# Mutating a two-helix minibinder against a Tll0287-like protein

The target is a Tll0287-like domain-containing protein from Flavihumibacter, possibly one domain of it: MIRKLLFISFILFLLSACDQQKKVADTTDYIKVGDSIAAISFDHLRTALQASMSTDGPAAAIAFCRQQAMPLTSKYNTDSITVMRVAEKFRNPSNALKNPDSTAWSQYKTAIANGDSIFSKTVVTDSAIHYYKPILLQPLCSNCHGVAGKDIPASLVTVIDSLYPGDMAKDFLVGELRGMWHIRFDK

The starting binder has 67 residues: SSYEEKIEMMEEAEEQMFKLIKRLEKLAKKRKKAKDGKEKEELKKKEKKLLEEMVEFADEQANIMNQ

Structure prediction before any mutation:
């Protein structure tokens, strides 16, 4: 009798856990599509940036990012789907956090501060499914976003500030939250 | 160069995903204009099936990127 009661209680616990999971909107397919878009777009931008740095040097690579980063990341954009990168400390003002970005941003900052794992997620509103994926600073990114005068040569700092007078995107450490992908899927 | 070949592969994948996105947008526009509840539900099912096709394409691209 006690063993049967423990087994039934375990089954009910499992069913309750599934039911609680169903209270969160099932957006698994949007996460998978978003992950693919973000991964291919990031690798495309990174590969093109590496080519520009190899061919024309870091100053030309900064100009490349200014002219080409939006087209390379926004080529999926339609009336009902937008792909962008957003950040609290942005280089391009068009990448500033917008509604409802602050929810996902705060959650990622808290998770990182707590040492929790971070994953792609969605924020569902009445009008849209908002996909987010965190962007942590990778070693290659330090050439343009790392410590000014150390990771970023002083001459390049001058170029960055000329092109982006309000730049806030220097002095990041590898592994720091640099930004996040935001893909909006209109309902 | 190696960069050029990678970029061409990524551009092809991006173009294909964009075509799927455009198809999904077209179905969603039809659904929003539909006045019949049965038609709306049929269009929702088509949208879900297309989203599943987009997931299958995403999985294929992930496998290619790991090779």
């Amino acid at each position: 009798m006690i063993r049967k009661l423990l087994f039934i209680s375990f089954i009910l616990f499992l069913l309750s856990a599934c039911d609680q999971q169903k209270k969160v909107a099932d957006t698994t397919d949007y996460i998978k599509v978003g992950d693919s878009i973000a991964a291919i777009s990031f690798d495309h931008l990174r590969t093109a940036l590496q080519a520009s740095m190899s061919t024309d040097g870091p100053a030309a690579a900064i100009a490349f990012c200014r002219q080409q980063a939006m087209p390379l990341t926004s080529k999926y954009n339609t009336d009902s789907i937008t792909v962008m990168r957003v950040a609290e400390k942005f280089r391009n003002p068009s990448n500033a956090l917008k509604n409802p970005d602050s929810t996902a941003w705060s959650q990622y900052k808290t998770a990182i501060a707590n040492g929790d794992s971070i994953f792609s997620k969605t924020v569902v509103t009445d009008s849209a499914i908002h996909y987010y994926k965190p962007i942590l600073l990778q070693p290659l990114c330090s050439n343009c976003h790392g410590v000014a005068g150390k990771d970023i040569p002083a001459s390049l700092v001058t170029v960055i500030d000329s092109l982006y007078p309000g730049d806030m995107a220097k002095d990041f450490l590898v592994g720091e939250l640099r930004g996040m992908w935001h893909i909006r899927f209109d309902k | 160069s190696s960069y050029e070949e990678k970029i061409e592969m990524m551009e092809e994948a991006e173009e294909q995903m964009f075509k799927l996105i455009k198809r999904l947008e077209k179905l969603a526009k039809k659904r929003k204009k539909a006045k019949d509840g049965k038609e709306k539900e049929e269009l929702k099912k088509k949208e879900k099936k297309l989203l599943e096709e987009m997931v299958e394409f995403a999985d294929e691209q992930a496998n290619i990127m790991n090779q």

The target's site combines a helical face, including Val33, Ile37 and Ile40, with a loop bearing Tyr76, Thr78, Asp79 and Ser80, and nearby strand residues. All structures and outcomes here are computed predictions, untested by experiment.

Each design modifies the incumbent, the best binder so far. Mutated residues belong to the binder, and the partners they contact belong to the target.

## p.Met17Leu

Met17, in helix 1, rests against Val33, Ile37 and Tyr76. Would a leucine variant outcompete the incumbent?

No, it is predicted to lose heavily. Leu17 keeps Ile37 and Tyr76 but misses Val33, suggesting that methionine's flexible reach suits this hydrophobic patch.

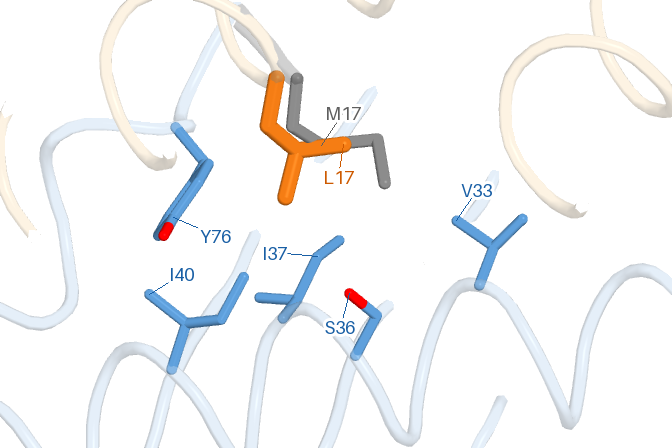
Close-up of p.Met17Leu near Val33, Ile37 and Tyr76, with the old side chain gray, the new one orange and target residues blue. Each close-up shows one of several predicted models, with close polar atoms joined by dashes; the description keeps to bonds found in a majority of the models.

## p.Leu51Met, p.Met54Arg and p.Gln61Arg

Along helix 2, Leu51 meets Asp29 and Tyr30, Met54 meets Val33, and Gln61 meets Ile40. Do these mutations reduce the binder's hold?

Yes, the predicted hold falls sharply, and no reliable pose emerges. Arginines facing hydrophobic residues may be costly, though no mutation is isolated.

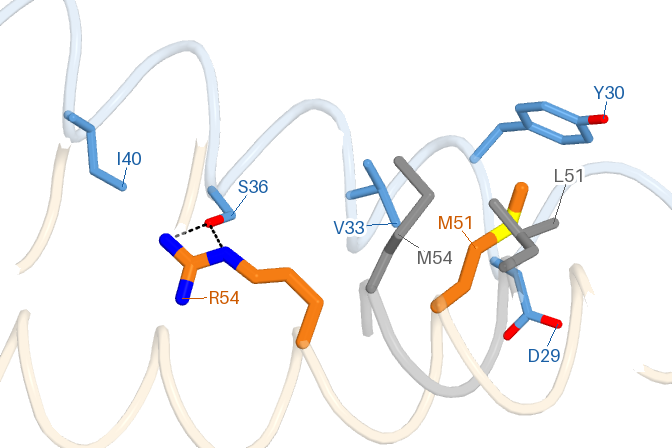
p.Leu51Met and p.Met54Arg beside Asp29, Tyr30 and Val33.

## p.Phe18Lys

Phe18, in helix 1, lies on Tyr76 and Thr78. Should lysine here be considered a downgrade?

No, it is essentially a lateral move in the prediction. Lys18 only grazes Lys75 and Tyr76, so the ring seems dispensable.

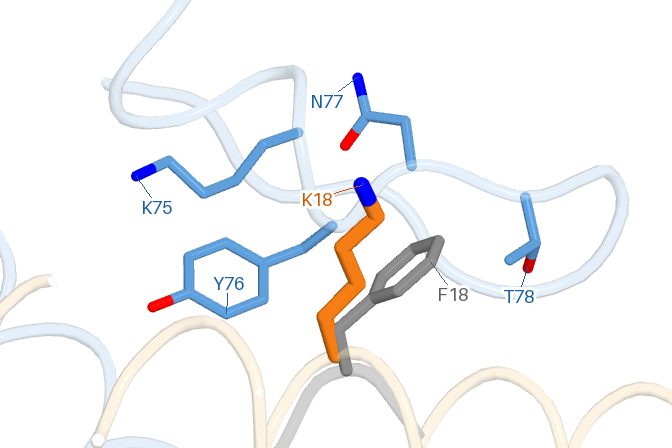
p.Phe18Lys beside Lys75, Tyr76 and Thr78.

## p.Glu14Ala, p.Lys32Glu and p.Glu52Thr

Glu14, in helix 1, contacts Ile40 and Tyr76, hydrogen-bonds to His44 and forms a salt bridge with Lys75. Binder Lys32 hydrogen-bonds to Lys187's backbone, while Glu52 sits near the like-charged Asp29. Would this variant beat the incumbent?

No, it is expected to fall far behind. Ala14 retains only Tyr76, and the other two lack steady partners. The lost polar bonds plausibly outweigh any relief from repulsion.

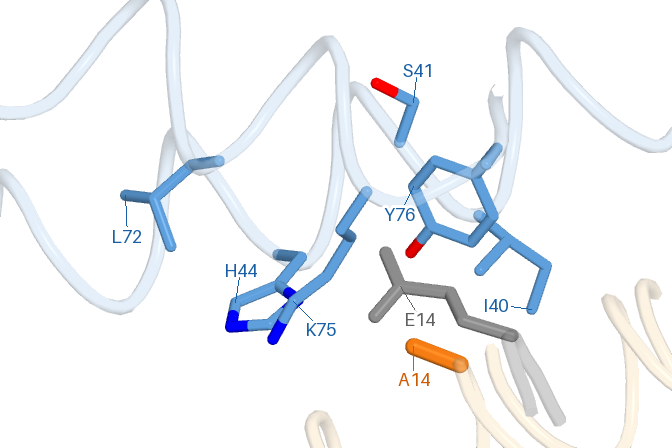
p.Glu14Ala near Ile40, His44, Lys75 and Tyr76.

## p.Leu51Phe

Leu51 sits against Asp29 and Tyr30. Does phenylalanine loosen the hold?

No, the modelled hold is about the same. The larger ring also reaches Val33 and Phe185, but the binder's Tyr3 and Lys6 lose contacts, perhaps cancelling the gain. The incumbent stays.

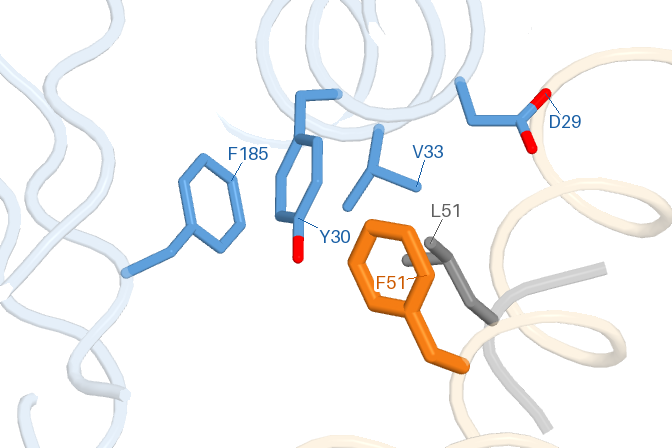
p.Leu51Phe among Asp29, Tyr30, Val33 and Phe185.

## p.Phe18Asp

Phe18 covers Tyr76 and Thr78. Is aspartate a step down?

Yes, a large predicted downgrade. Asp18 keeps only Tyr76, and binder Tyr3 loses contacts. Since lysine is tolerated, aspartate's negative charge or poor helix propensity is a likelier cause than the missing ring.

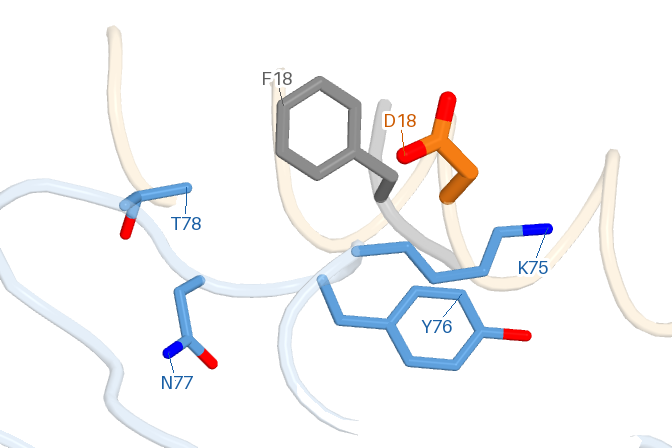
p.Phe18Asp beside Tyr76 and Thr78.

## p.Glu14Met

Glu14 bonds to His44 and Lys75. Would methionine outcompete it?

No, it is predicted to lose badly. Met14 contacts Ile37, Ile40, Ser41 and Tyr76, but both polar bonds vanish, and binder Met17 and Ile21 leave Tyr76. The long hydrophobic side chain may disturb its neighbours' fit.

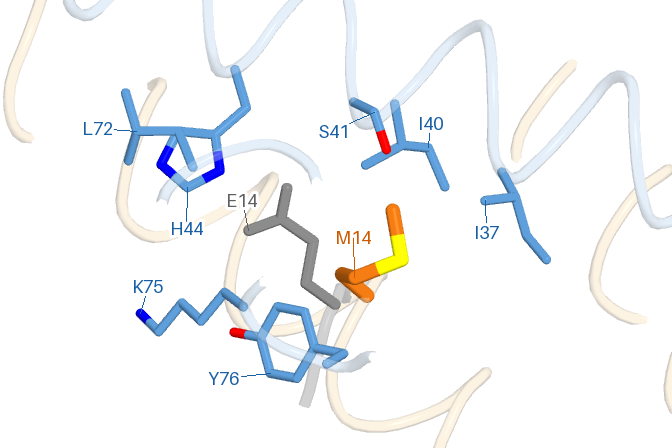
p.Glu14Met among Ile37, Ile40, His44, Lys75 and Tyr76.

## p.Tyr3Leu, p.Met9Leu and p.Glu11Lys

Early in helix 1, Tyr3 touches Thr47, Gln50 and Ala51, Met9 has no steady partner, and Glu11 meets His44. Does this trio weaken the hold?

Yes, the computed hold is much reduced. With no dependable pose, contacts cannot explain why.

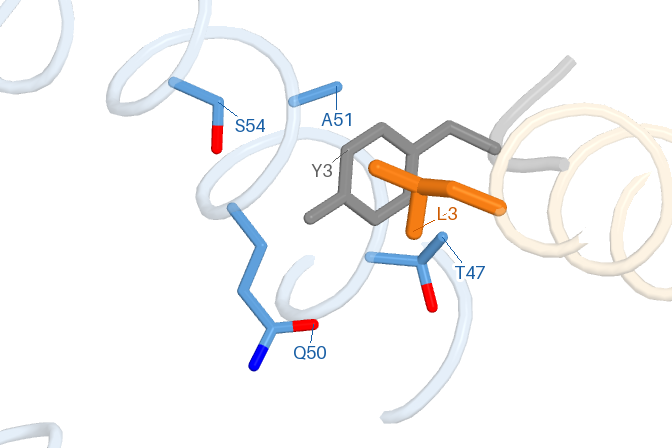
p.Tyr3Leu near Thr47, Gln50 and Ala51.

## p.Arg31Ile

Arg31, in helix 1, just brushes Lys187. Does isoleucine count as a downgrade?

Yes, the prediction is worse. Ile31 has no steady partner, and binder Met17, Lys32 and Met65 each lose a contact. A β-branched residue may unsettle the helix.

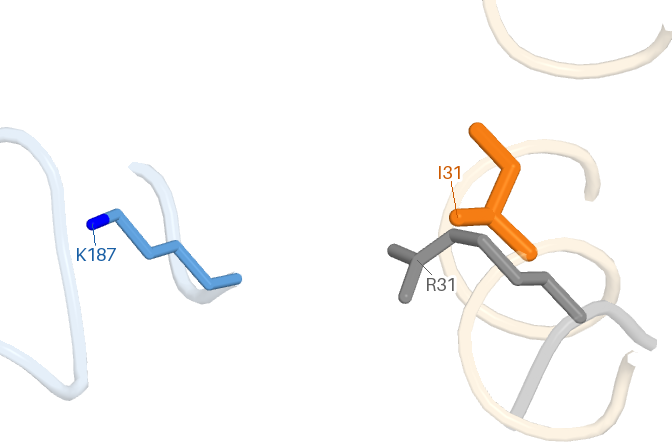
p.Arg31Ile near Lys187.

## p.Glu14Asp, p.Glu25Leu and p.Lys29Glu

Glu14 bonds to His44 and Lys75. Further along helix 1, Glu25 hydrogen-bonds to Thr78, Ser80 and the loop's backbone, and Lys29 pairs with Asp79. Would this design overtake the incumbent?

No, it is predicted to trail far behind, with its placement uncertain. Leucine cannot make Glu25's side-chain hydrogen bonds, which may be one of several costs.

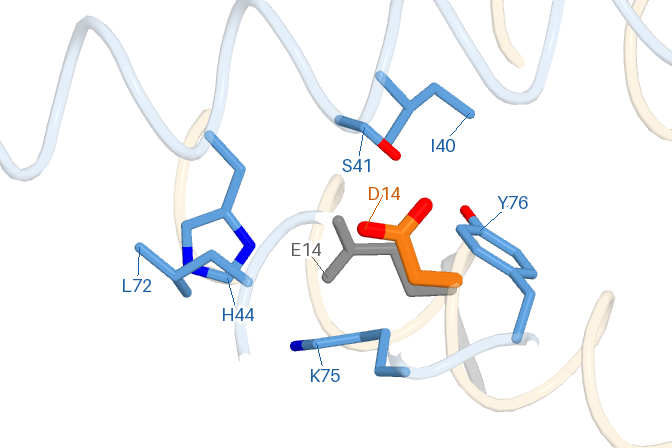
p.Glu14Asp near His44, Lys75 and Tyr76, with the variant overlaid on the incumbent's pose.

## p.Ile7Leu, p.Glu52Gln and p.Met54Ile

Ile7, in helix 1, contacts His44, Thr47 and Ala48. Glu52 lies near Asp29, and Met54 touches Val33. Do these substitutions reduce the hold?

Yes, greatly, in the prediction. No trustworthy pose remains to explain it, though conservative swaps can alter packing shape.

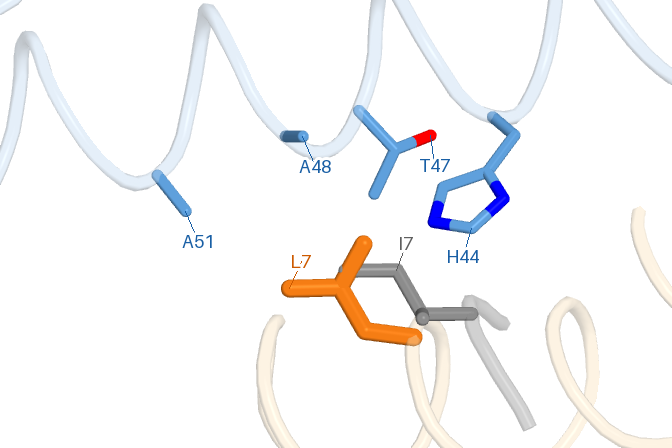
p.Ile7Leu beside His44, Thr47 and Ala48.

## p.Val55Leu, p.Ala58Val and p.Gln61Asn

In helix 2, Val55 meets Asp29 and target Lys32, Ala58 skims that lysine and Ser36, and Gln61 touches Ile40. Is this variant a downgrade?

Yes, a steep predicted one, without a well-defined pose. Larger residues at 55 and 58 might crowd the target helix, but the effects cannot be separated.

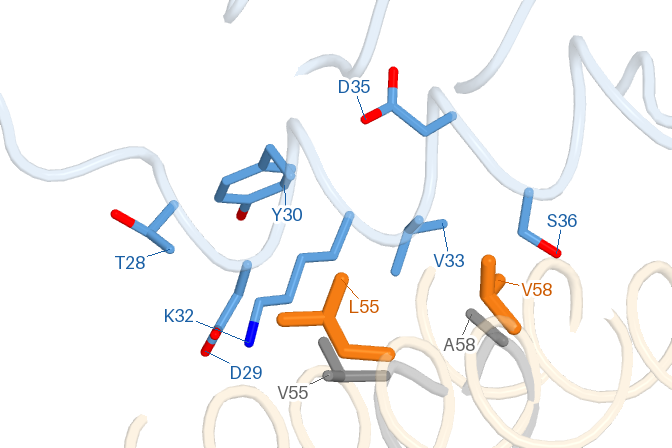
p.Val55Leu and p.Ala58Val near target Asp29, Lys32 and Ser36, with the variant overlaid on the incumbent's pose.

## p.Lys29Glu

Lys29 forms a salt bridge with Asp79. Would glutamate alone here outcompete the incumbent?

No, it is expected to lose by a wide margin. Glu29 has no steady contact, probably because attraction to Asp79 becomes repulsion.

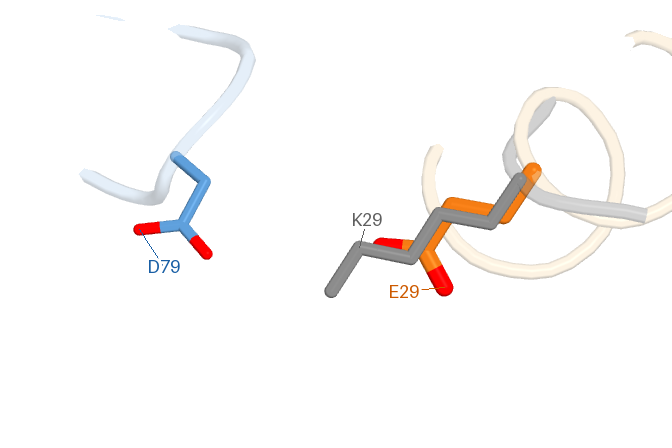
p.Lys29Glu near Asp79.

## p.Phe18Gly, p.Glu41Lys and p.Leu51Phe

Phe18 touches Tyr76 and Thr78, Glu41 in helix 2 has no steady partner, and Leu51 meets Asp29 and Tyr30. Does this combination weaken the hold?

No, the predicted hold becomes firmer, and this design is the new incumbent. Phe51 adds Val33 and Phe185, Gly18 scarcely reaches Tyr76, and Lys41 remains unpartnered. Binder Ala13 gains Ile40 and binder Lys32 pairs with Asp186, while binder Tyr3 disengages. Phe51 alone makes little difference, so the gain seems to need at least one companion mutation.

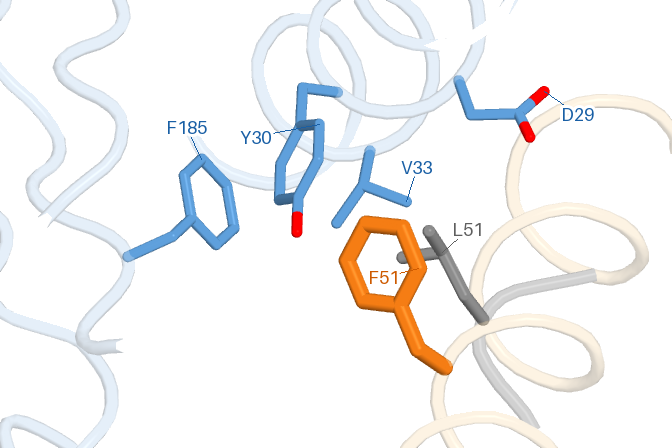
p.Leu51Phe with Asp29, Tyr30, Val33 and Phe185.

## p.Glu14Gln, p.Lys29Ile and p.Arg31Asn

Glu14 now touches Ile40 and still bonds to His44 and Lys75. Lys29 and Arg31 only graze Asp79 and Lys187, respectively. Is replacing all three a downgrade?

Yes, a severe one is predicted, with no reliable pose. Three charges disappear together, leaving the cause unresolved.

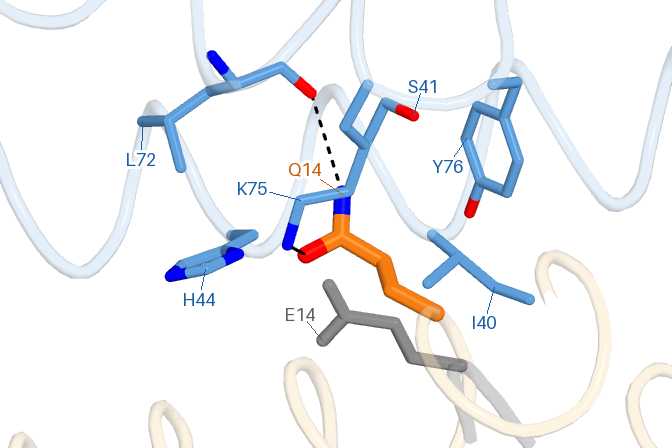
p.Glu14Gln near Ile40, His44 and Lys75.

## p.Glu14Pro

Glu14 engages Ile40, His44 and Lys75. Would proline outcompete it?

Yes, it is predicted to win, and this design becomes the incumbent. Pro14 gives up both side-chain bonds but keeps Ile40 and gains a backbone hydrogen bond to Tyr76. Proline often bends helices, and here, a turn from binder Gly18, it may shape the backbone to suit the target.

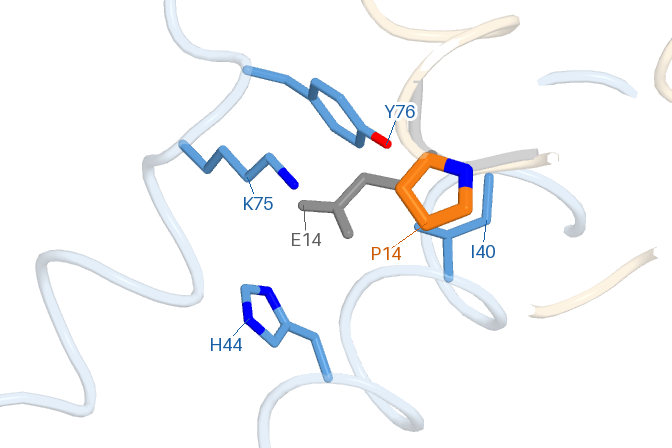
p.Glu14Pro beside Ile40 and Tyr76.

## p.Tyr3Phe, p.Pro14Ala and p.Gly18Phe

Tyr3 now lacks a steady partner, Pro14 engages Ile40 and Tyr76, and Gly18 lightly brushes Tyr76. Do these mutations reduce the hold?

Yes, the modelled hold drops sharply. Phe3 stays unpartnered and Phe18 reaches Ile40 and Tyr76, but Ala14 lacks the backbone bond, and binder Ala13 and Gln61 lose contacts. Added bulk and a changed backbone may together spoil the close approach.

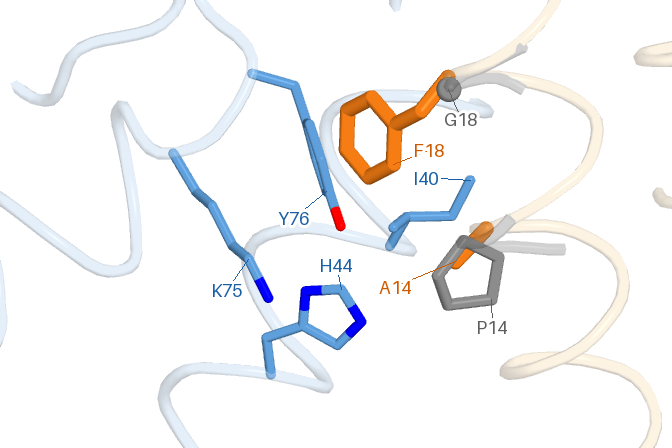
p.Pro14Ala and p.Gly18Phe beside Ile40 and Tyr76.

## p.Pro14Ile, p.Met17Val and p.Asp59Glu

Pro14 meets Ile40 and Tyr76, Met17 lies on Ile37 and Ile40, and Asp59, in helix 2, forms a salt bridge with target Lys32. Is this design a downgrade?

Yes, a large predicted one, with no dependable pose. Two β-branched residues may fit the hydrophobic patch poorly, though neither is tested alone.

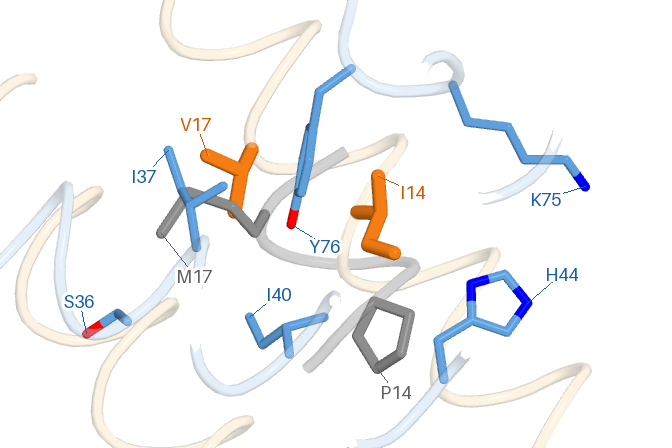
p.Pro14Ile and p.Met17Val near Ile37, Ile40 and Tyr76.

## The best design and what the target favors

The best design carries p.Glu14Pro, p.Phe18Gly, p.Glu41Lys and p.Leu51Phe: SSYEEKIEMMEEAPEQMGKLIKRLEKLAKKRKKAKDGKEKKELKKKEKKLFEEMVEFADEQANIMNQ

It is predicted to be far better than the starting binder, with a confidently modelled interface.

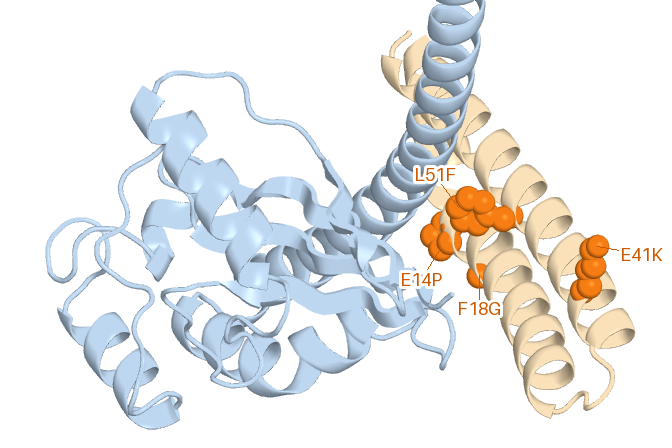
The final complex, with the target pale blue, the binder pale orange and side chains differing from the start as orange spheres.

The predictions favor hydrophobic cover for the target's helical face. Binder Ala13, Pro14, Met17 and Ile21 cover target Ile37 and Ile40, while binder Phe51, Met54 and Val55 surround target Val33. Proline at 14 is favored alongside glycine at 18, the only setting in which it is tried.

Polar partners complete the modelled interface. Binder Glu25 hydrogen-bonds to the target's Thr78–Ser80 loop, binder Gln61 bonds to target Ser36, binder Lys32 pairs with target Asp186, and binder Asp59 pairs with target Lys32.

The predictions disfavor methionine at binder position 14, leucine at 17, aspartate at 18, glutamate at 29 and isoleucine at 31, each tested singly in the starting binder. Enlarging positions 55 and 58 also looks risky, though that evidence comes only from a combined change.